# Mutating an antibody Fv against ribonuclease VapC

This site on ribonuclease VapC from Methylobacteriaceae posed a mixed chemical problem. A tryptophan and several aliphatic side chains lay among arginines, an aspartate and exposed backbone, so an antibody had to cover nonpolar surface while satisfying the polar groups beside it.

Target sequence: MTGLLFFDTNLLIYAMDPRDPTRRAASMALIGQARTLRRLVVSPQILNECYRVLVHRLRLADAPSAARYLSAFHGACTAPLDVDTHRSAIELEARHGLSWWDSLAVASALQARCDHFVSEDLNDGQAIEALTVVNPFTWNARARLALI

Starting Fv: VH: DVQLQESGPSLVKPSQTLSLTCSVTGDSITRNSWSWIRKFPGNRLEYMGYVLFDGETGYNPSLKSRISITRDTSKNQYYLDLNSVTTEDTATYYCANLQLEYWGQGTLVTVSA VL: DIVLTQSPATLSVTPGNSVSLSCRASQSIKNHLHWYQQKSHESPRLLIKYANQLASGIPSRFSGSGSGTDFTLSINSVETEDFGMYFCQQDLTPNVTFGGGTKLEIK

Predicted complex (target, then binder):
């Protein structure tokens, strides 16, 4: 019944960001629940973007701390990032008008057979092929994702 | 296929508690979140409140002191209690899922002396 | 409360013609606007979700558009089974609200 949930980069960043304690707490809870249920999916793109933001752009962590944090997601990094992903992202960008990096993340999520794309940045409720976008910070997001 | 069916009294006297049951078939109520809605004479719809799959509830502020939504997972049912009713509570009451995609048939409740 | 104002209150149409129904929100609800049809003696039926997504099993003559505060339901070539009430509904906040409805009736 309940399928795989692809988590956008910002969810991983918010869990490490003390500047927004509400989003931090919500993101930590969502990540923890999805991981416990073995529904959490990320791609190498998500890990790499998160590292760059944590270490270089926002400086919320040094490199060793970011590496330890991100290593906890290695088991959930089951969405591919290969030539087929690249080709699919080009088609998705043309069909749906997403930014390139969003198109690439969505392509990875589709190839991993995710049902939901958890993102604040895309339009909530949007259907992109077999994916449904859910903004995790809406009041009914947990019900829509079938998370406790 | 998930189906919802409202049941309860069609006539309630003022000052009493209106109690309705929604029976859910085709799925466990713990796998979804559920709503109560009512439609007044004159075709005005009002969302009354919800119960989430973990048991958390939320209520329309205009009803907050009078409303209770509960569930019994062993019977696969959830309930509406509305206290201290007046004739202004006369309406057709619907149960539905949280996203309002599946609705029961509705049950008319008249509040009259 | 987020108020949804539907217009017109009543719309008379000859079958085969096309119509548009308006819903205006008192503040931005982004794309969190859904449309329902309710015929006499029936429960509401979801037509459009998230402003513009056709619900499962709904004929393609129905479409939705808009975002923010102004939303439109369009019915291309109205059929006799389309007459009834139409409601918009928002769920951006937990205080869910409905519009006052538009009655679509035969001219």
């Amino acid at each position: 019944m309940t399928g795989l949930l692809f988590f956008d980069t910002n969810l991983l960043i918010y869990a490490m960001d003390p500047r927004d304690p509400t989003r931090r707490a919500a993101s930590m809870a969502l990540i923890g629940q999805a991981r416990t249920l073995r529904r959490l999916v990320v791609s190498p793109q998500i890990l790499n973007e998160c590292y760059r933001v944590l270490v270089h752009r926002l400086r919320l962590a040094d490199a060793p701390s970011a590496a330890r944090y991100l290593s906890a997601f290695h088991g959930a990094c089951t969405a591919p990032l290969d030539v087929d992903t690249h080709r699919s992202a080009i088609e998705l960008e043309a069909r749906h008008g997403l930014s390139w990096w969003d198109s690439l993340a969505v392509a990875s999520a589709l190839q991993a057979r995710c049902d939901h794309f958890v993102s604040e940045d895309l339009n909530d409720g949007q259907a992109i092929e077999a994916l449904t976008v859910v903004n995790p910070f809406t009041w009914n997001a947990r019900a829509r994702l079938a998370l406790i | 296929d998930v189906q919802l069916q409202e049941s309860g009294p069609s006539l309630v006297k003022p000052s009493q508690t209106l109690s309705l049951t929604c029976s859910v078939t085709g799925d466990s109520i713990t796998r979804n979140s559920w709503s109560w809605i009512r439609k007044f004479p004159g075709n005005r719809l009002e969302y009354m409140g919800y119960v989430l799959f973990d048991g958390e509830t939320g209520y329309n502020p205009s009803l907050k002191s009078r409303i209770s939504i509960t569930r019994d997972t062993s019977k696969n049912q959830y309930y509406l209690d509305l206290n201290s009713v007046t004739t202004e509570d006369t309406a057709t009451y619907y149960c539905a899922n949280l996203q309002l995609e599946y609705w029961g048939q509705g049950t008319l409740v008249t509040v009259s002396a | 409360d987020i108020v949804l104002t539907q217009s017109p209150a009543t719309l008379s149409v000859t079958p085969g013609n096309s119509v548009s129904l308006s819903c205006r929100a008192s503040q931005s609800i982004k794309n969190h606007l859904h449309w329902y049809q309710q015929k006499s003696h029936e429960s509401p039926r979801l037509l459009i979700k998230y402003a513009n997504q056709l619900a499962s099993g709904i004929p393609s003559r129905f479409s939705g558009s808009g975002s923010g505060t102004d939303f439109t339901l369009s019915i291309n070539s109205v059929e006799t089974e389309d007459f009834g009430m139409y409601f918009c509904q928002q769920d951006l906040t937990p205080n869910v609200t409905f519009g006052g409805g538009t009655k679509l009736e035969i001219k």

All structures and outcomes were computed rather than measured, with each effect judged by comparing predicted interfaces. Numbering is sequential along each chain, and the parent sequence means the best design at that point.

At the start, heavy-chain Y50 and L98 and light-chain P94 and V96 surrounded target W139, which also hydrogen-bonded to the backbone of light-chain D91 and T93. CDR-L1 and CDR-L2 met target D124 and G125, while CDR-H2 lay against the target's C-terminal end.

## 1. Heavy-chain S33D and light-chain L92V

Heavy-chain S33 in CDR-H1 grazed target A143, and light-chain L92 in CDR-L3 grazed target W139. The prediction suggested that the pair left affinity far lower. No reliable pose emerged to show which mutation was responsible.

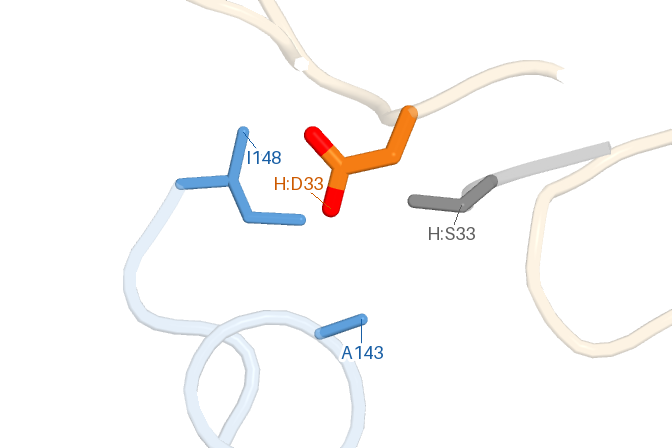
Heavy-chain S33D near target A143 and I148, with the old side chain gray, the new one orange and target residues blue. These views use one predicted model apiece and draw its polar contacts as dashes; the text follows the consensus of the predictions, so the two can differ.

## 2. Heavy-chain Y50E

Heavy-chain Y50 in CDR-H2 rested against target W139. For this mutant, predicted association was strongly disfavored relative to the parent sequence. The complex could not be placed confidently, probably because a carboxylate was a poor substitute for an aromatic ring beside the indole.

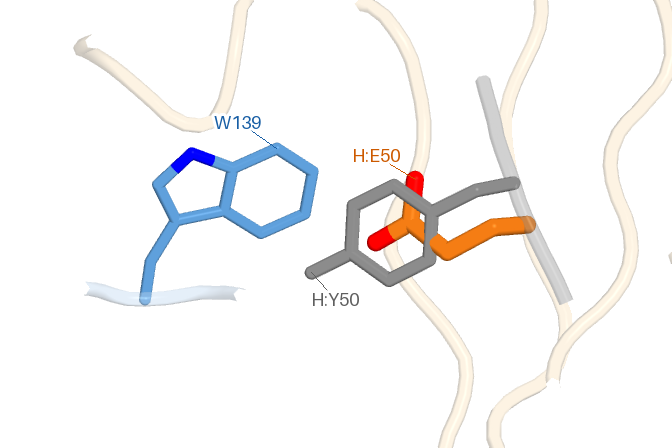
Heavy-chain Y50E beside target W139.

## 3. Heavy-chain F53L and light-chain P94L

Heavy-chain F53 in CDR-H2 covered target R142, A143, L147 and I148, while light-chain P94 in CDR-L3 met target W139. The mutant was predicted to bind far more loosely and had no dependable pose. Losing either the flat ring or proline's rigidity could have been the cause.

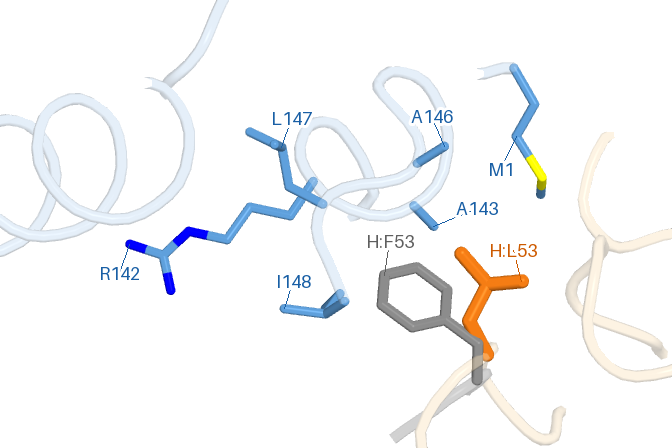
Heavy-chain F53L among target R142, A143, L147 and I148.

## 4. Heavy-chain F53W and light-chain P94Y

Larger aromatics replaced the same residues, which touched the target's C-terminal patch and W139, respectively. The pair rendered the Fv much less potent at binding in the model. Its placement was uncertain, although crowding at either position was a plausible cause.

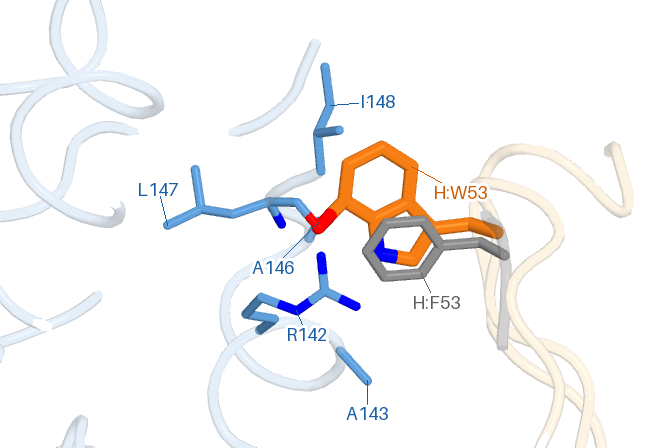
Heavy-chain F53W among target R142, A143, L147 and I148.

## 5. Heavy-chain S33D and light-chain N31G

Heavy-chain S33 brushed target A143, and light-chain N31 in CDR-L1 hydrogen-bonded to the backbone of target D124. The modelled interaction lost much of its strength, and no convincing pose remained. Glycine could not supply that side-chain bond, but the added charge might equally have been responsible.

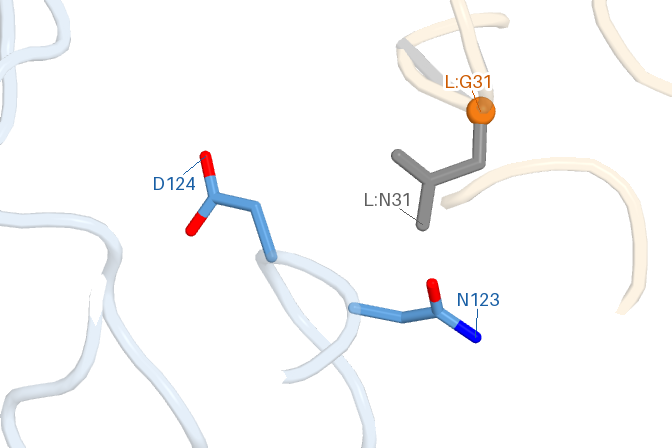
Light-chain N31G laid onto the parent pose near target N123 and D124.

## 6. Heavy-chain F53H and light-chain Y50W

Heavy-chain F53 lay on target R142, A143, L147 and I148. Light-chain Y50 in CDR-L2 covered target D124 and G125 and hydrogen-bonded to R144. Together the mutations appeared to leave predicted affinity higher, and this mutant became the parent sequence.

The histidine kept the packing except at target A143 and added hydrogen bonds to the backbone of L147 and I148. The tryptophan still covered target D124 and G125, and exchanged the bond to R144 for packing. A polar ring may have suited the exposed backbone, and a broader ring the arginine, but neither mutation was tested alone.

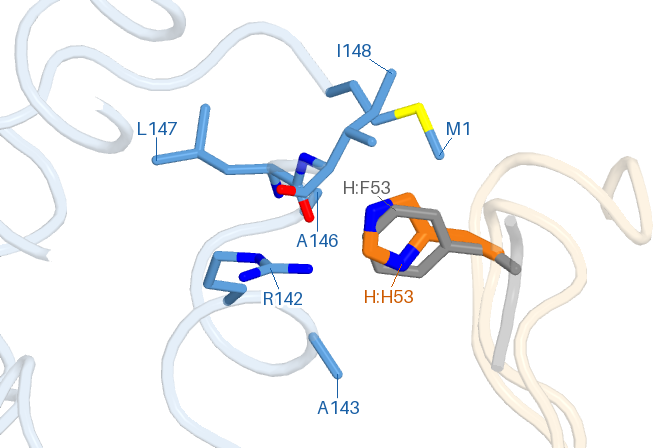
Heavy-chain F53H among target R142, A143, L147 and I148.

## 7. Heavy-chain S33D

Heavy-chain S33, in marginal contact with target A143, was now mutated alone. Computed association was strongly disfavored relative to the parent sequence, with no trustworthy pose. Aspartate may have been stripped of water without finding a partner, which could also have contributed in mutants 1 and 5.

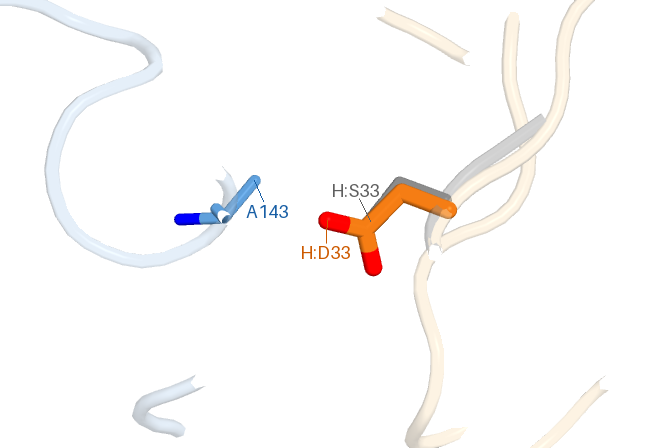
Heavy-chain S33D laid onto the parent pose beside target A143.

## 8. Heavy-chain L52F

Heavy-chain L52 in CDR-H2 scarcely reached target A143. The sequence containing L52F bound more tightly in the prediction and became the parent sequence. Phenylalanine packed against target W139, R142 and A143, apparently filling space between the tryptophan and the neighboring helix that leucine had left open.

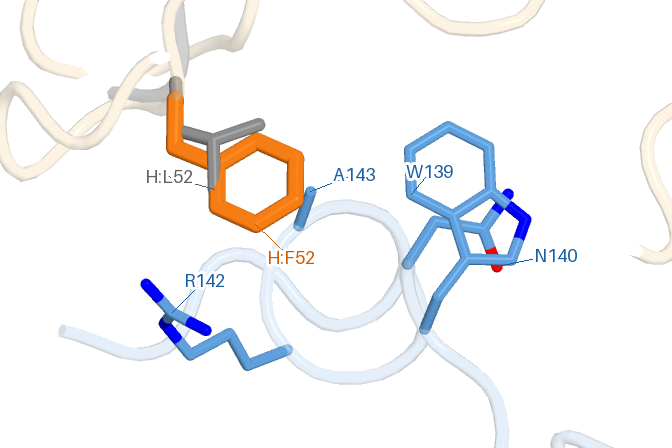
Heavy-chain L52F with target W139, N140, R142 and A143.

## 9. Light-chain T93P

Light-chain T93 in CDR-L3 hydrogen-bonded through its backbone to target W139. The mutation was predicted to make the Fv a far less potent binder, and no pose was credible. Proline lacks an amide hydrogen and restricts backbone angles, so it probably disrupted that bond or the loop's shape.

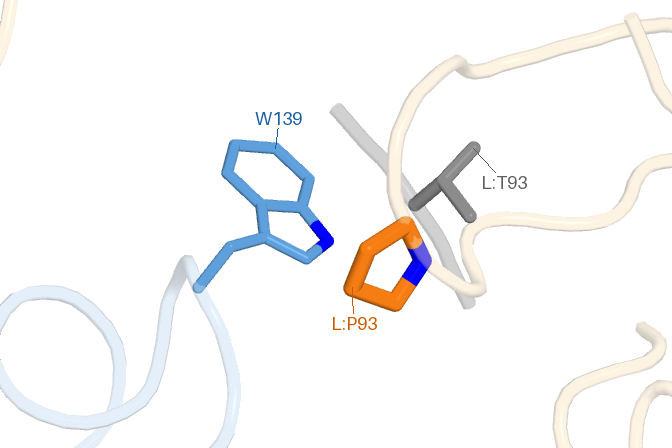
Light-chain T93P laid onto the parent pose beside target W139.

## 10. Light-chain T93S

Serine replaced the same threonine, whose backbone bonded to target W139. The modelled interaction kept about the same strength, and the parent sequence was retained. The bond persisted, suggesting that the main chain mattered more here than threonine's methyl group.

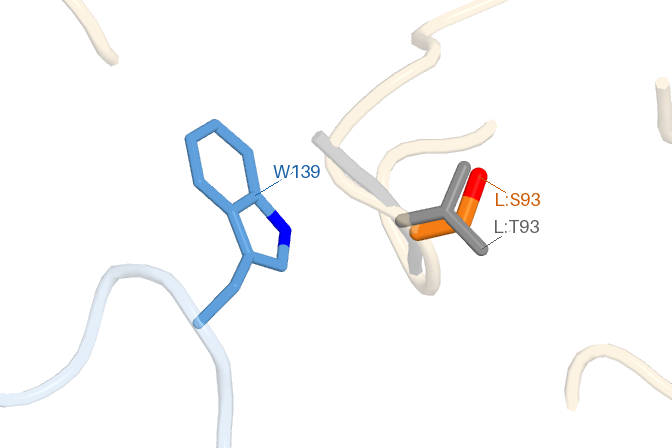
Light-chain T93S beside target W139.

## 11. Heavy-chain F52Q

Heavy-chain F52 lay across target W139, R142 and A143. The mutation seemed to leave computed affinity lower. Glutamine traded that packing for a hydrogen bond to the backbone of target W139. Heavy-chain L98 gained contact with target N140 and A143, and heavy-chain Q99 bonded to the A143 backbone, but these gains apparently did not make up for the ring.

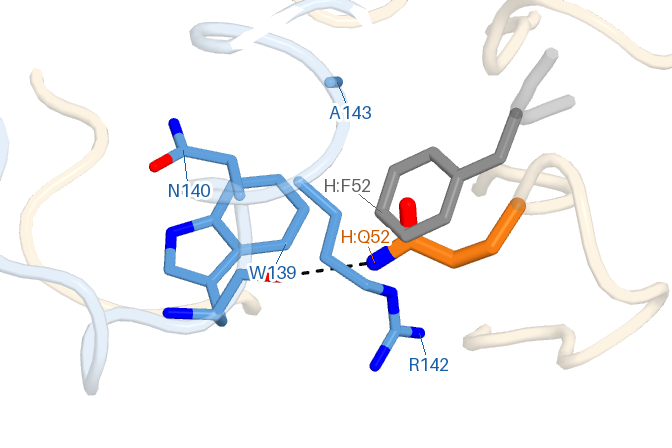
Heavy-chain F52Q with target W139, N140, R142 and A143.

## 12. Light-chain Q53W

Light-chain Q53 in CDR-L2 hydrogen-bonded to the backbone of target G125. Predicted association was disfavored relative to the parent sequence. Tryptophan leaned on target A127 instead, and heavy-chain H53 lost its packing against target L147. The polar bond to this strand was probably worth more than the new nonpolar contact.

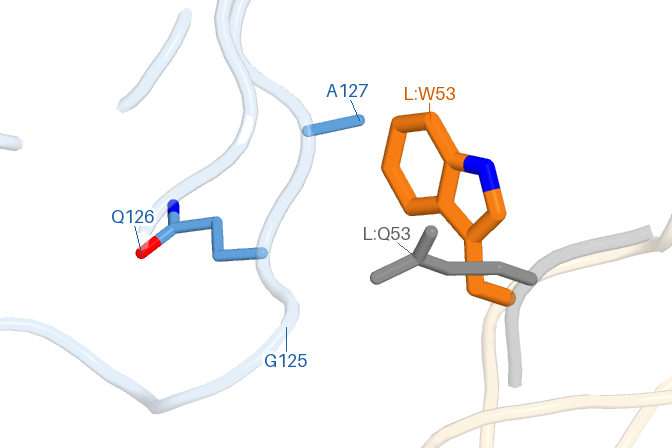
Light-chain Q53W along target G125, Q126 and A127.

## 13. Heavy-chain R31H

Heavy-chain R31 in CDR-H1 only skimmed target M1. The mutant was predicted to bind about as tightly as the parent sequence and was not kept. Histidine made similarly faint contact, consistent with a peripheral position.

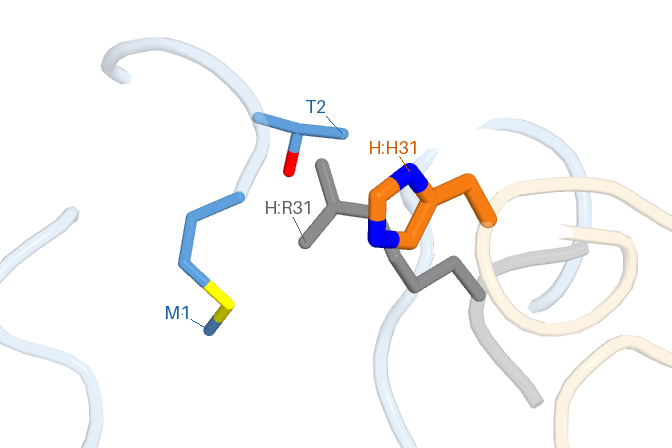
Heavy-chain R31H near target M1 and T2.

## 14. Heavy-chain S33F

Heavy-chain S33, just within reach of target A143, received an aromatic ring. This rendered the Fv less potent at binding in the model. The ring packed against target R142 and A143, and heavy-chain L98 reached target N140. However, heavy-chain F52 lost target W139 and A143, and heavy-chain H53 lost its bond to the target L147 backbone. The added bulk seemed to displace useful neighbors.

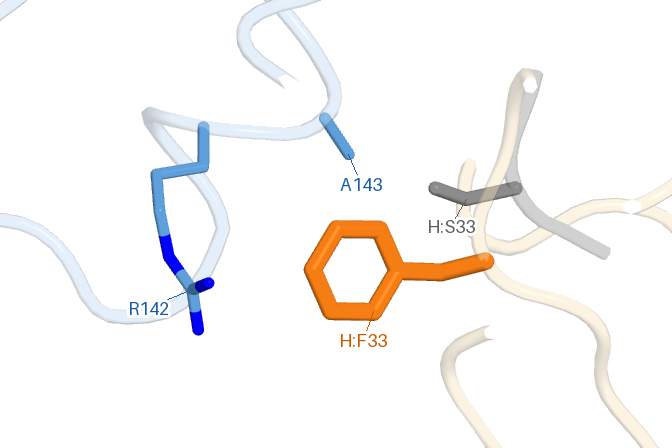
Heavy-chain S33F beside target R142 and A143.

## 15. Heavy-chain D54W

Heavy-chain D54 in CDR-H2 formed a salt bridge with target R142. The computed interaction gained strength, and the mutant became the parent sequence. Tryptophan lay against target R142 and I148, although heavy-chain F52 stopped packing against target R142, and heavy-chain H53 against target L147. Covering the arginine and isoleucine with an indole may have outweighed a salt bridge that competed with water.

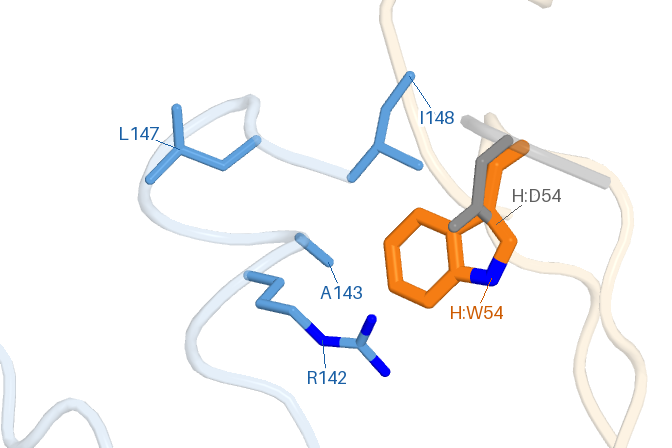
Heavy-chain D54W with target R142, A143, L147 and I148.

## 16. Light-chain H32N

Light-chain H32 in CDR-L1 rested on target D124. The mutation appeared to leave predicted affinity about where it was and was not carried forward. Asparagine made no persistent target contact, suggesting that the histidine's packing contributed little.

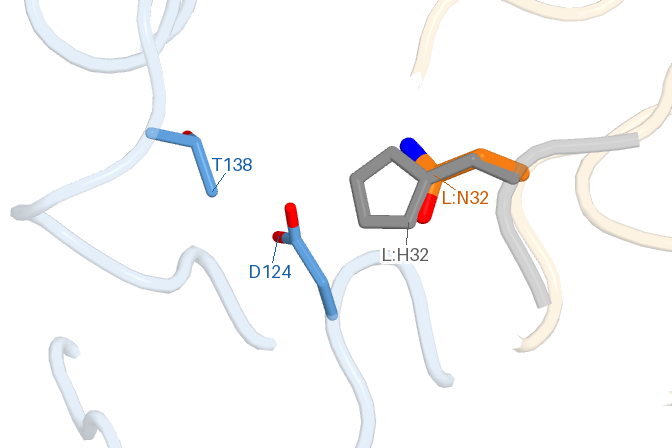
Light-chain H32N near target D124 and T138.

## The resulting design

Mutant 15 was the best overall, with predicted binding far better than at the start. It carried heavy-chain L52F, F53H and D54W and light-chain Y50W, and its interface was modelled with confidence.

Final Fv: VH: DVQLQESGPSLVKPSQTLSLTCSVTGDSITRNSWSWIRKFPGNRLEYMGYVFHWGETGYNPSLKSRISITRDTSKNQYYLDLNSVTTEDTATYYCANLQLEYWGQGTLVTVSA VL: DIVLTQSPATLSVTPGNSVSLSCRASQSIKNHLHWYQQKSHESPRLLIKWANQLASGIPSRFSGSGSGTDFTLSINSVETEDFGMYFCQQDLTPNVTFGGGTKLEIK

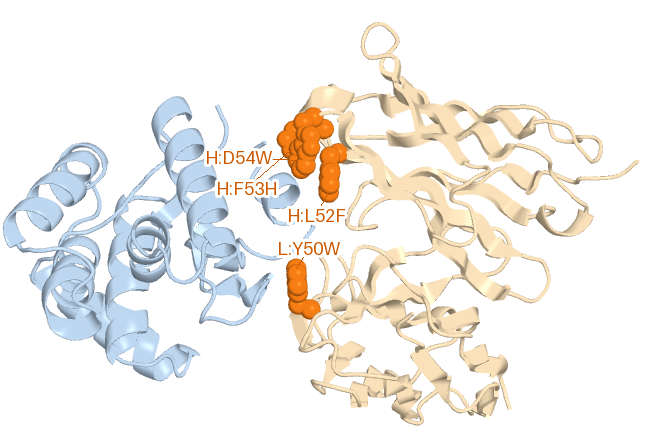
The final complex, with the target pale blue, the Fv pale orange and side chains that differ from the start as orange spheres.

## What this target wants

The predictions favored a nonpolar enclosure for target W139, with aromatic rings at heavy-chain 50 and 52, supported by heavy-chain L98 and light-chain P94 and V96. The backbone of light-chain D91 and T93 supplied its hydrogen bonds, and serine served about as well as threonine at position 93.

At the target's C-terminal end, they favored tryptophan at heavy-chain 54, against target R142 and I148. Histidine at heavy-chain 53 ended up touching target A146 and bonding to the L147 backbone. It was favored jointly with tryptophan at light-chain 50, which covered target D124, G125 and R144. Amide side chains at light-chain 31 and 53 bonded to the backbone of target D124 and G125, while heavy-chain 33 did best as a small, neutral serine.

The predictions argued against acidic residues at heavy-chain 33 or 50, bulky rings at heavy-chain 33 or light-chain 53, glutamine at heavy-chain 52, and proline at light-chain 93.